Q: The target is an acyl carrier protein phosphodiesterase from Fluviicola, possibly just one domain of it: MNYLGHIYFSNNNPQLAVANLFGDFTKGKKYLEYPEYIQKGVLLHRKIDNYIDHHHAVLELIHLIRPELPKVAPIAIDIYFDHLLAIHWKQYHPQELQFFLTDFYSKVNLSNTPYPSDFKQFIHSLIERNWLSYYPTEEGLYRMCQGVSNKLSFDNALKQGHEVFYRFQNEITSCFHEYMRDANEYLMAPIL

The starting design is a 64-residue minibinder: MDDDGDSLTESERELLRRLLRRFFGIDPDEDIDEDGFDDDDDDDDRRRTRKSLFKLLAFFFFFQ

Here is the predicted structure of the unmutated complex.
């Protein structure tokens, strides 16, 4: 999952969501250098990415679309699933997407946190750009695929990733909903 | 309000360069090569690092 999916799986907890996003900026055991609440977010981040990487329906989808997206199918699926999460947001969250995002942004407080200053600047840039609001749009899907494709030095089909999405839309959407049912059961179960 | 909408600021470009160097060990002036996609010697950490990099690229190059 991309940033929207990681925020979604953060249990409506802004501090946990920021710590989860920090998981993209923390390698190996380096998370142990941070307070426990940040460590929990980094471990949640890794649990989310590990679960989707090994989910049986996702692996089947990778095999299906790999002829169209050689080497980049897993990256494309992460883009596709956040796009679909944004489109189908009402099925998974009681708040309307734009209200959820605005509420989340208003509750982010990085003052007196031990995050690196460049990570803090990244979070502020992500909020200021309101980038996650583009996720449900066709333009958003296209631009995410193009942006990643243009940085790769090898010929890759991710520049047509939005076309592959529409060609396999039924299969991708079916896999997304199956994944989300299982992921909600596995990732969102509270410790009682 | 519309600004240039599709362009990174110079501050954002410098931020991307710092993030690439610090967290990914990447020269910001180089493209990402093919070899990084077939390496699975330490699957969980290396695969996650690759995904983390592409999330960052999707954000910053969205506005290019």
């Amino acid at each position: 999952m991309n940033y929207l999916g990681h925020i979604y799986f953060s249990n409506n907890n802004p501090q946990l969501a920021v710590a989860n996003l920090f998981g993209d900026f923390t390698k190996g055991k380096k998370y142990l250098e941070y307070p426990e609440y940040i460590q929990k977010g980094v471990l949640l981040h890794r649990k989310i990415d590990n679960y989707i990487d090994h989910h049986h329906a996702v692996l089947e989808l990778i095999h299906l679309i790999r002829p169209e997206l050689p080497k980049v199918a897993p990256i494309a699926i992460d883009i596709y699933f956040d796009h679909l999460l944004a489109i189908h947001w009402k099925q998974y969250h009681p708040q309307e997407l734009q209200f959820f995002l605005t509420d989340f942004y208003s509750k982010v407080n990085l003052s007196n946190t031990p995050y690196p200053s460049d990570f803090k600047q990244f979070i502020h840039s992500l909020i200021e750009r309101n980038w996650l609001s583009y996720y449900p749009t066709e333009e958003g899907l296209y631009r995410m695929c193009q942006g990643v494709s243009n940085k790769l030095s090898f010929d890759n089909a991710l520049k047509q990733g939005h076309e592959v999405f529409y060609r396999f839309q039924n299969e991708i959407t079916s896999c997304f909903h199956e994944y989300m049912r299982d992921a909600n059961e596995y990732l969102m179960a509270p410790i009682l | 309000m519309d600004d240039d909408g599709d362009s990174l600021t110079e501050s954002e470009r410098e931020l991307l360069r710092r993030l690439l160097r610090r967290f990914f060990g990447i020269d910001p002036d180089e493209d990402i090569d093919e070899d990084g996609f077939d390496d699975d010697d330490d699957d969980d950490d290396r695969r996650r690092t690759r995904k983390s990099l592409f999330k960052l690229l999707a954000f910053f190059f969205f506005f290019q």

Where do they meet?

A: The binder's second helix runs from the target's acidic Asp24, Asp49, Asp53 and Asp78 to a hydrophobic surface around Phe122 and Trp131. Its first helix lies by target Phe25 and Asp118, and the connecting loop follows target Lys151 to Phe154. All structures and binding effects here are computed, not measured, and may be mistaken.

Q: What do the binder edits Lys51Arg and Phe61Met do?

A: They are expected to enhance affinity, and become the running best. In the second helix, Arg51 keeps lysine's salt bridges to target Asp53 and Asp78 and also engages Asp49, side chain and backbone. Met61 stays against target Gly147 but leaves Lys151. Arginine's broad charged tip plausibly suits the clustered acids, though neither edit is tested alone.

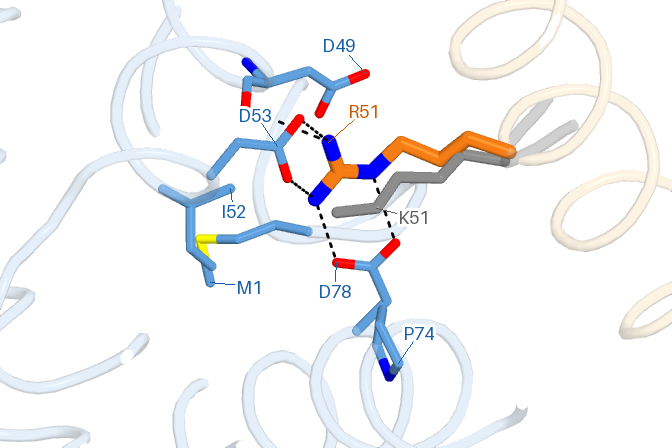
Lys51Arg among target Asp49, Asp53 and Asp78, with the old side chain gray, the new one orange and target residues blue. In every panel, a dashed line is a polar contact in that particular model; only those that persist from model to model count as bonds in the text.

Q: From there, what about Lys55Arg with Phe59Tyr?

A: The pair ranks about level, so the running best stands. Both sit in the second helix. Arg55 preserves the salt bridges to target Asp24 and Asp49. Tyr59 keeps most of the ring's packing, including target Phe122 and Trp131, and hydrogen bonds to Ser125, without evident benefit.

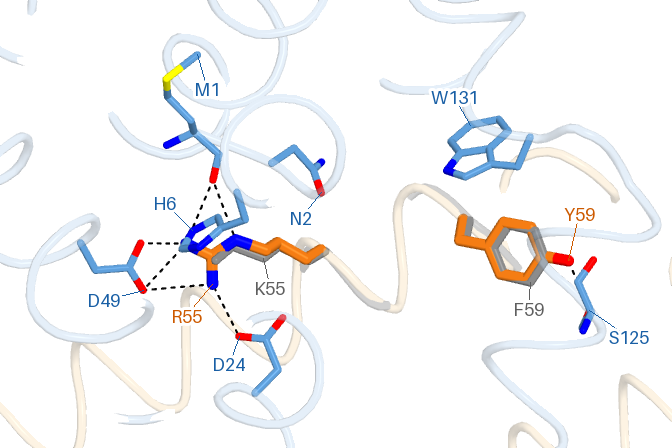
Lys55Arg and Phe59Tyr with target Asp24, Asp49, Ser125 and Trp131.

Q: And Arg22Gln with Asp31Thr?

A: Predicted binding is essentially unchanged, and neither is kept. The first helix loses Arg22's salt bridge to target Asp118, but binder Arg18 forms one, perhaps compensating. In the loop, Thr31 still rests on target Lys151 and Ser153, without aspartate's salt bridge to Lys151.

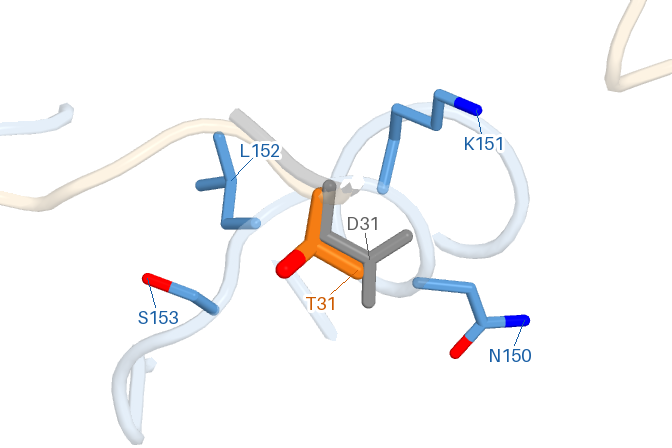
Asp31Thr beside target Lys151 and Ser153.

Q: How do Glu30Gln and Phe59Leu fare?

A: There is no predicted gain or loss, so both are dropped. Loop residue 30, previously just grazing target Lys151, hydrogen bonds to it through the backbone. Leu59 retains target Phe122, Leu126 and Trp131, trading Ser125 and Arg129 for Tyr3 and Tyr135. An aromatic ring seems optional here.

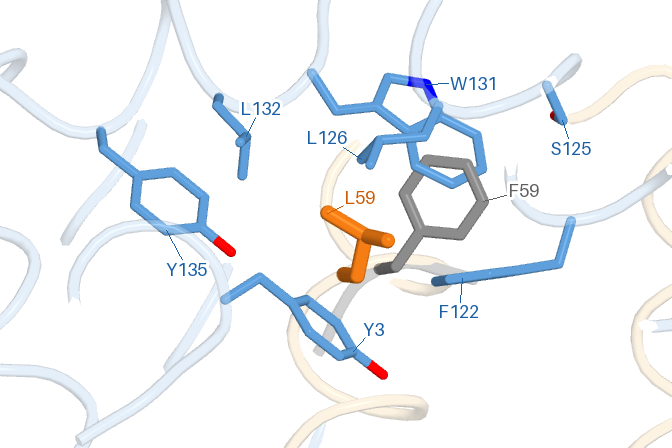
Phe59Leu among target Tyr3, Phe122, Leu126 and Trp131.

Q: What happens with Asp33Ile, Phe54Val, Phe59Asn and Phe62Ser?

A: They rank alongside the running best, which stays. In the second helix, Val54 loses target Leu152, Ser62 loses Trp131 and Tyr134, and Asn59 leaves Phe122 and Leu126 while hydrogen bonding to Asn2 and Tyr135. In the loop, Ile33 gains backbone bonding to target Ser153. The new polar contacts may offset the lost packing.

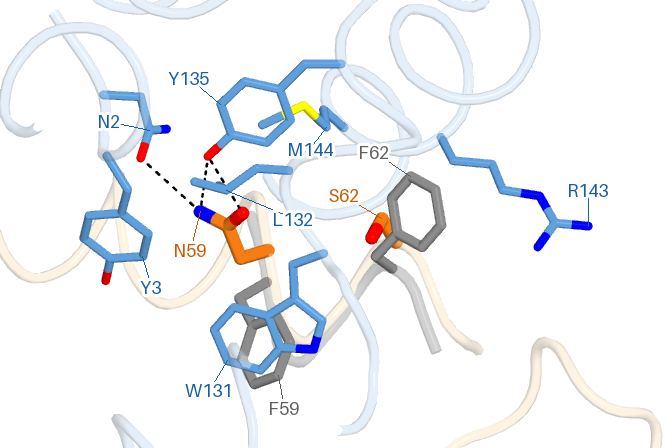
Phe59Asn and Phe62Ser with target Asn2, Trp131, Tyr135 and Arg143.

Q: And Asp33Asn with Phe59Glu?

A: This pair is predicted to impair binding and is discarded. Residue 33 remains peripheral. Glu59 leaves target Phe122 and Leu126, lying against Tyr3 and Trp131 and hydrogen bonding to Tyr135. Since neutral asparagine is tolerated in a similar spot, the cost may come from placing charge among aromatic rings.

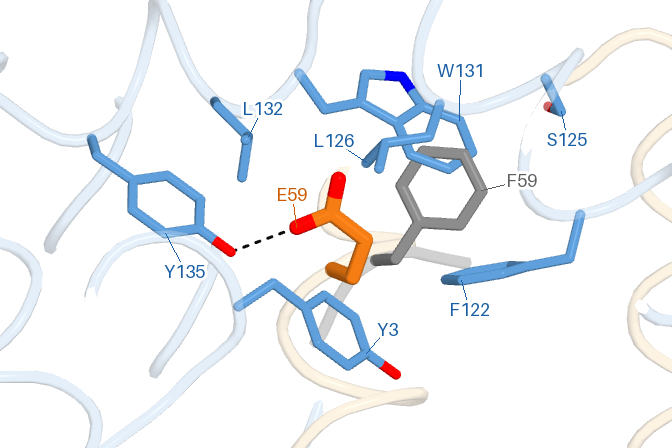
Phe59Glu near target Tyr3, Trp131 and Tyr135.

Q: What about Asp31Thr with Met61Leu?

A: Affinity is expected to hold steady, and the running best remains. Thr31 again gives up the salt bridge to target Lys151, while Leu61 touches Lys151 as well as Gly147. Either flexible or branched hydrophobic chains seem to fit at 61.

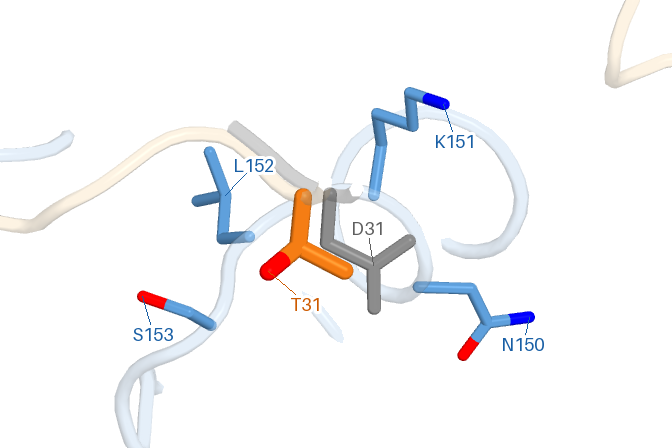
Asp31Thr next to target Asn150, Lys151 and Ser153.

Q: How do Asp39Val, Leu56Ile, Phe59Arg and Phe63Leu compare?

A: They bring a large predicted loss and are rejected. Loop residue 39 loses its salt bridge to target Arg66. In the second helix, Ile56 slips off target Phe122, and Arg59 puts charge against Phe122, Leu126 and Trp131. Near the binder's end, Leu63 lacks phenylalanine's packing on target Arg129 and Trp131. Disruption of this hydrophobic patch is a likely cause, but the blame cannot be apportioned.

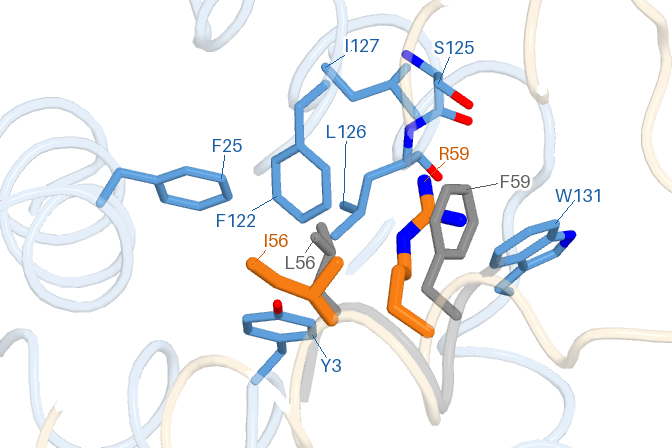
Phe59Arg and Leu56Ile with target Tyr3, Phe25, Phe122 and Trp131.

Q: What do Glu12Asp and Phe62Lys do?

A: The ranking hardly moves, and neither carries forward. In the first helix, the shorter Asp12 still pairs with target Arg129. Lys62 gives up the ring's packing on target Trp131, Tyr134 and Met144, only brushing Arg143 and Gly147. The contacts do not explain why that costs so little.

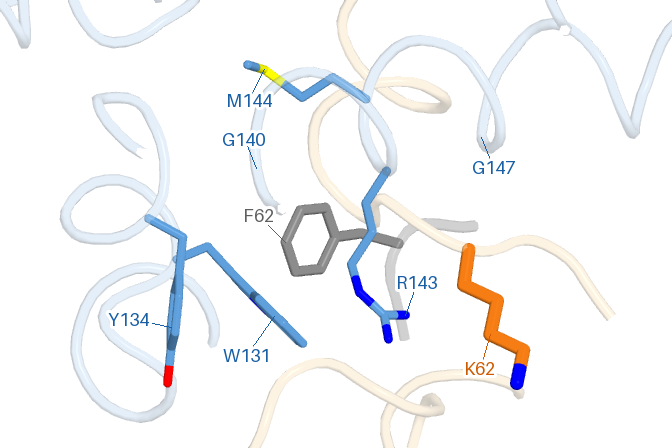
Phe62Lys near target Trp131, Tyr134, Arg143 and Gly147.

Q: And Glu12Thr, Ile32Ser, Leu56Ile and Ala58Leu?

A: These are expected to reduce affinity sharply, and are dropped. Thr12 cannot form the salt bridge to target Arg129. Ser32 loses the loop's backbone pairing with target Lys151 and Ser153 and its packing on Leu152. Ile56 again misses target Phe122, while the bulkier Leu58 moves from Trp131 to Ile79, Met144 and Val148. Leu56Ile is suspect, perhaps because branching near the backbone limits its reach, but it is never tested alone.

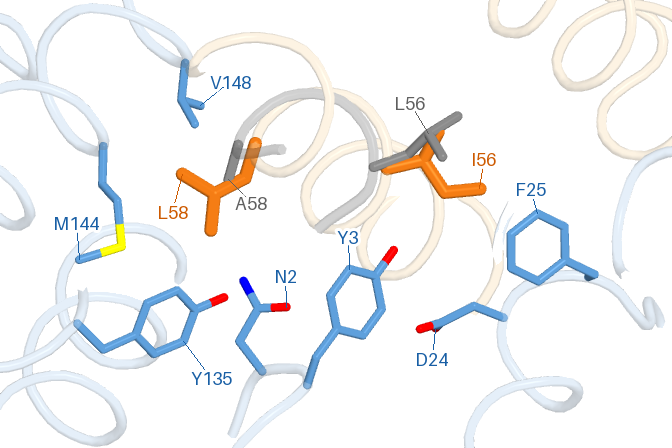
Ala58Leu and Leu56Ile with target Tyr3, Phe25, Met144 and Val148.

Q: What follows from Leu15Tyr, Arg51His, Ser52Lys and Lys55Phe?

A: The design ranks far worse and is set aside; its placement on the target is too uncertain to read new contacts. Previously, Leu15 in the first helix packed on target Phe122, Ser52 hydrogen bonded to Asp24, and Arg51 and Lys55 paired with the acidic cluster. Removing those two positive charges plausibly undoes an anchor, though the larger residues at 15 and 52 could also interfere.

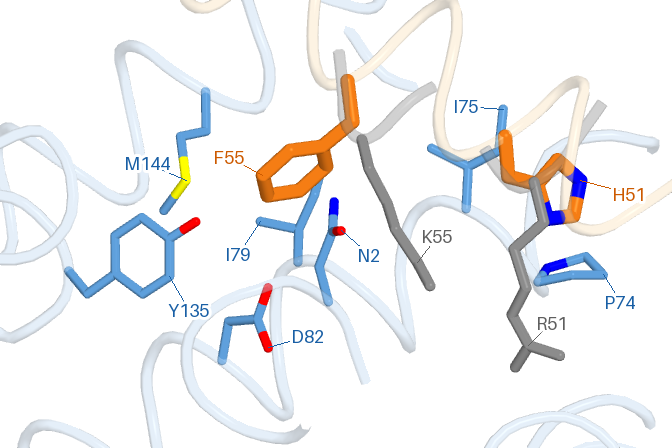
Lys55Phe and Arg51His with target Ile75, Ile79 and Asp82.

Q: How about Phe37Pro with Leu57Ile?

A: No real change in binding is predicted, and the running best holds. Pro37 abandons the loop's packing on target Val72, Ile75, Leu152 and Phe154. In the second helix, Ile57 keeps target Lys151 and adds Val148. Despite its extensive contacts, Phe37 appears dispensable.

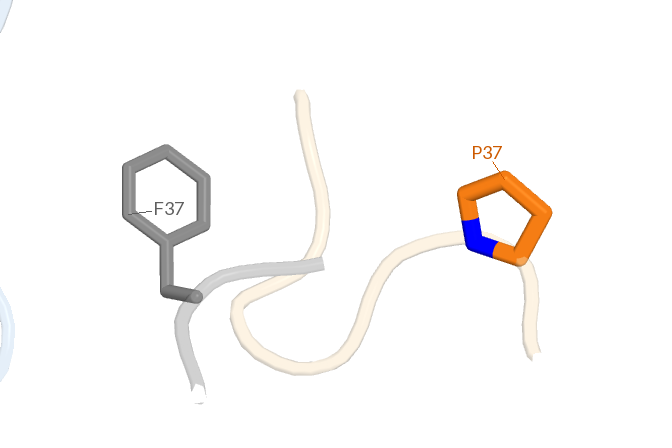
Phe37Pro, with the old binder laid onto the new pose and no target residue near enough to draw.

Q: And Arg22Gln with Asp33Ala?

A: They rank much the same and are not adopted. As Gln22 withdraws from target Asp118, binder Arg18 again supplies the salt bridge. Ala33, like aspartate, only skims target Ser153 and Phe154.

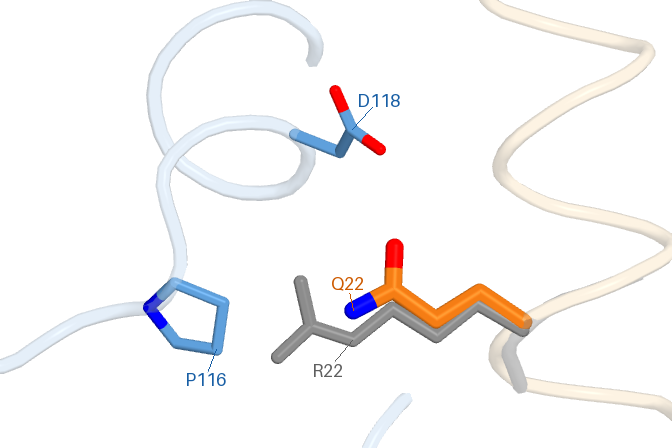
Arg22Gln beside target Pro116 and Asp118.

Q: What do Ile32Phe and Phe59Val bring?

A: A predicted loss, so both are discarded. Phe32 keeps the loop's backbone bonds but packs on target Lys151 instead of Leu152. Val59 touches only target Tyr3 and Trp131. It may fall short because it offers neither leucine's reach nor asparagine's hydrogen bonds, although Phe32 could share the blame.

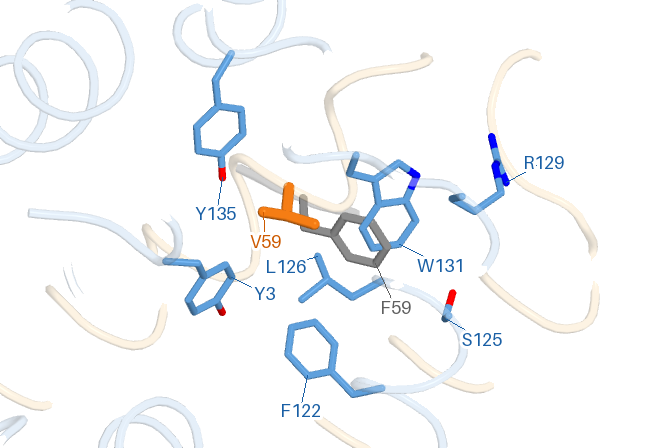
Phe59Val with target Tyr3, Phe122, Leu126 and Trp131.

Q: What about Leu57Tyr and Phe60Trp?

A: Expected affinity stays level, as does the running best. Tyr57 adds target Val148 to its Lys151 contact, while Trp60, further along the second helix, loses phenylalanine's firm packing on target Phe122. Extra bulk buys no apparent advantage.

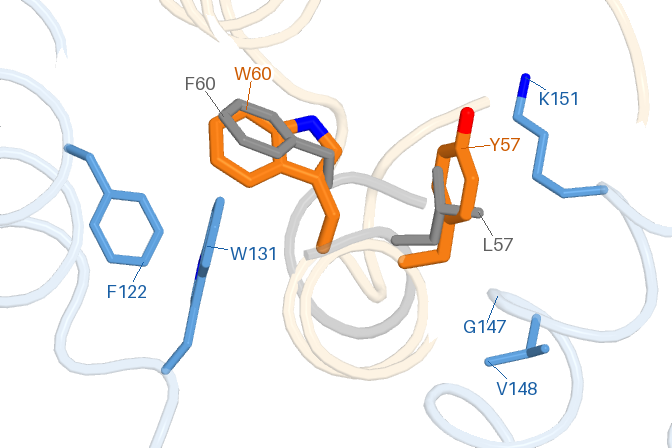
Leu57Tyr and Phe60Trp with target Phe122, Trp131, Val148 and Lys151.

Q: And Glu12Asp with Phe59Met?

A: The pair ranks even with the running best and is left behind. Asp12 maintains the salt bridge to target Arg129. Met59 keeps target Phe122, Leu126 and Trp131 and adds Tyr3, so a flexible hydrophobic chain seems an adequate substitute for the ring.

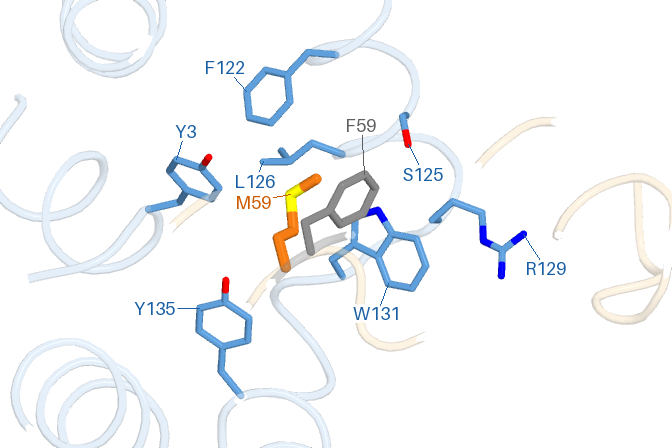
Phe59Met among target Tyr3, Phe122, Leu126 and Trp131.

Q: How do Asp4Thr, Phe23Gln, Phe37Leu and Lys55Arg fare?

A: Together they are predicted to improve binding, and become the running best. Residue 4 has no lasting target contact either way. In the first helix, Gln23 gives up packing on target Pro116 and Asp118 but hydrogen bonds to the backbone of Phe25 and, through its own backbone, to Lys27. Leu37 keeps only target Lys71 and Phe154. Arg55 retains its salt bridges and switches a hydrogen bond from target His6 to His45. Gln23's polar fit may help, but no edit is isolated, and Lys55Arg gave no predicted gain alongside Phe59Tyr.

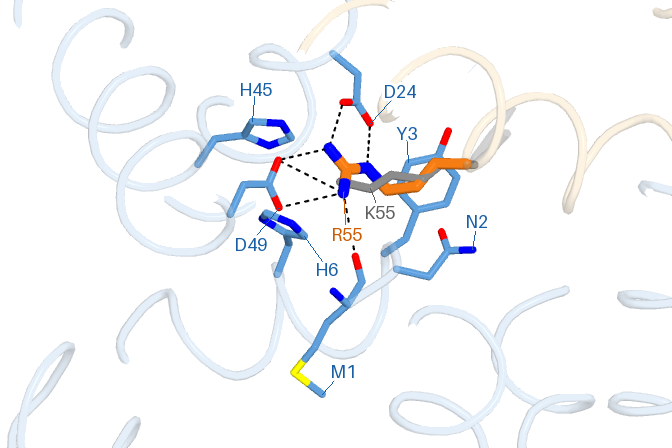
Lys55Arg with target Asp24, His45 and Asp49.

Q: Which design is best overall?

A: That one, carrying Asp4Thr, Phe23Gln, Phe37Leu, Lys51Arg, Lys55Arg and Phe61Met. It ranks better than the start, with a confidently predicted interface: MDDTGDSLTESERELLRRLLRRQFGIDPDEDIDEDGLDDDDDDDDRRRTRRSLFRLLAFFMFFQ

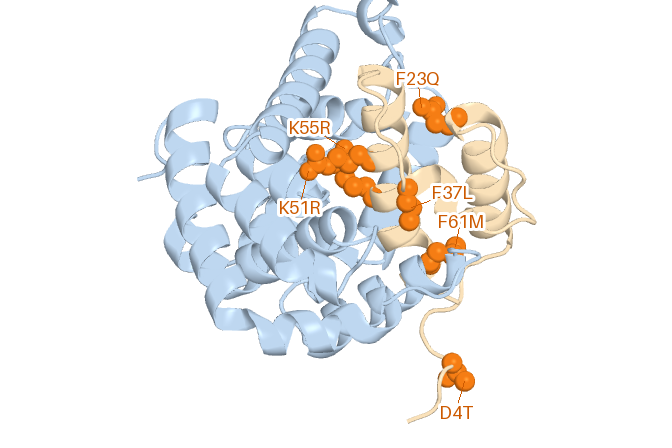
The final complex, with the target pale blue, the binder pale orange and side chains that differ from the start as orange spheres.

Q: What does this target want from a binder?

A: The predictions favor long, positive side chains at binder positions 51 and 55, facing the target's acidic cluster. Against target Phe122 and Trp131, they favor keeping Leu56, Ala58 and Phe63, with an uncharged residue at 59, where phenylalanine, tyrosine, leucine, methionine and asparagine all appear acceptable. They also favor an acid at 12 for target Arg129, and Ile32 holding the loop along target Lys151 to Ser153. Glutamine at 23 and methionine at 61 accompany predicted gains, while 22, 31, 37, 57 and 62 look tolerant.

The changes to avoid are charge or valine at 59, isoleucine at 56, and stripping the positive charges from 51 and 55. Each comes with other edits, so these warnings remain inferences.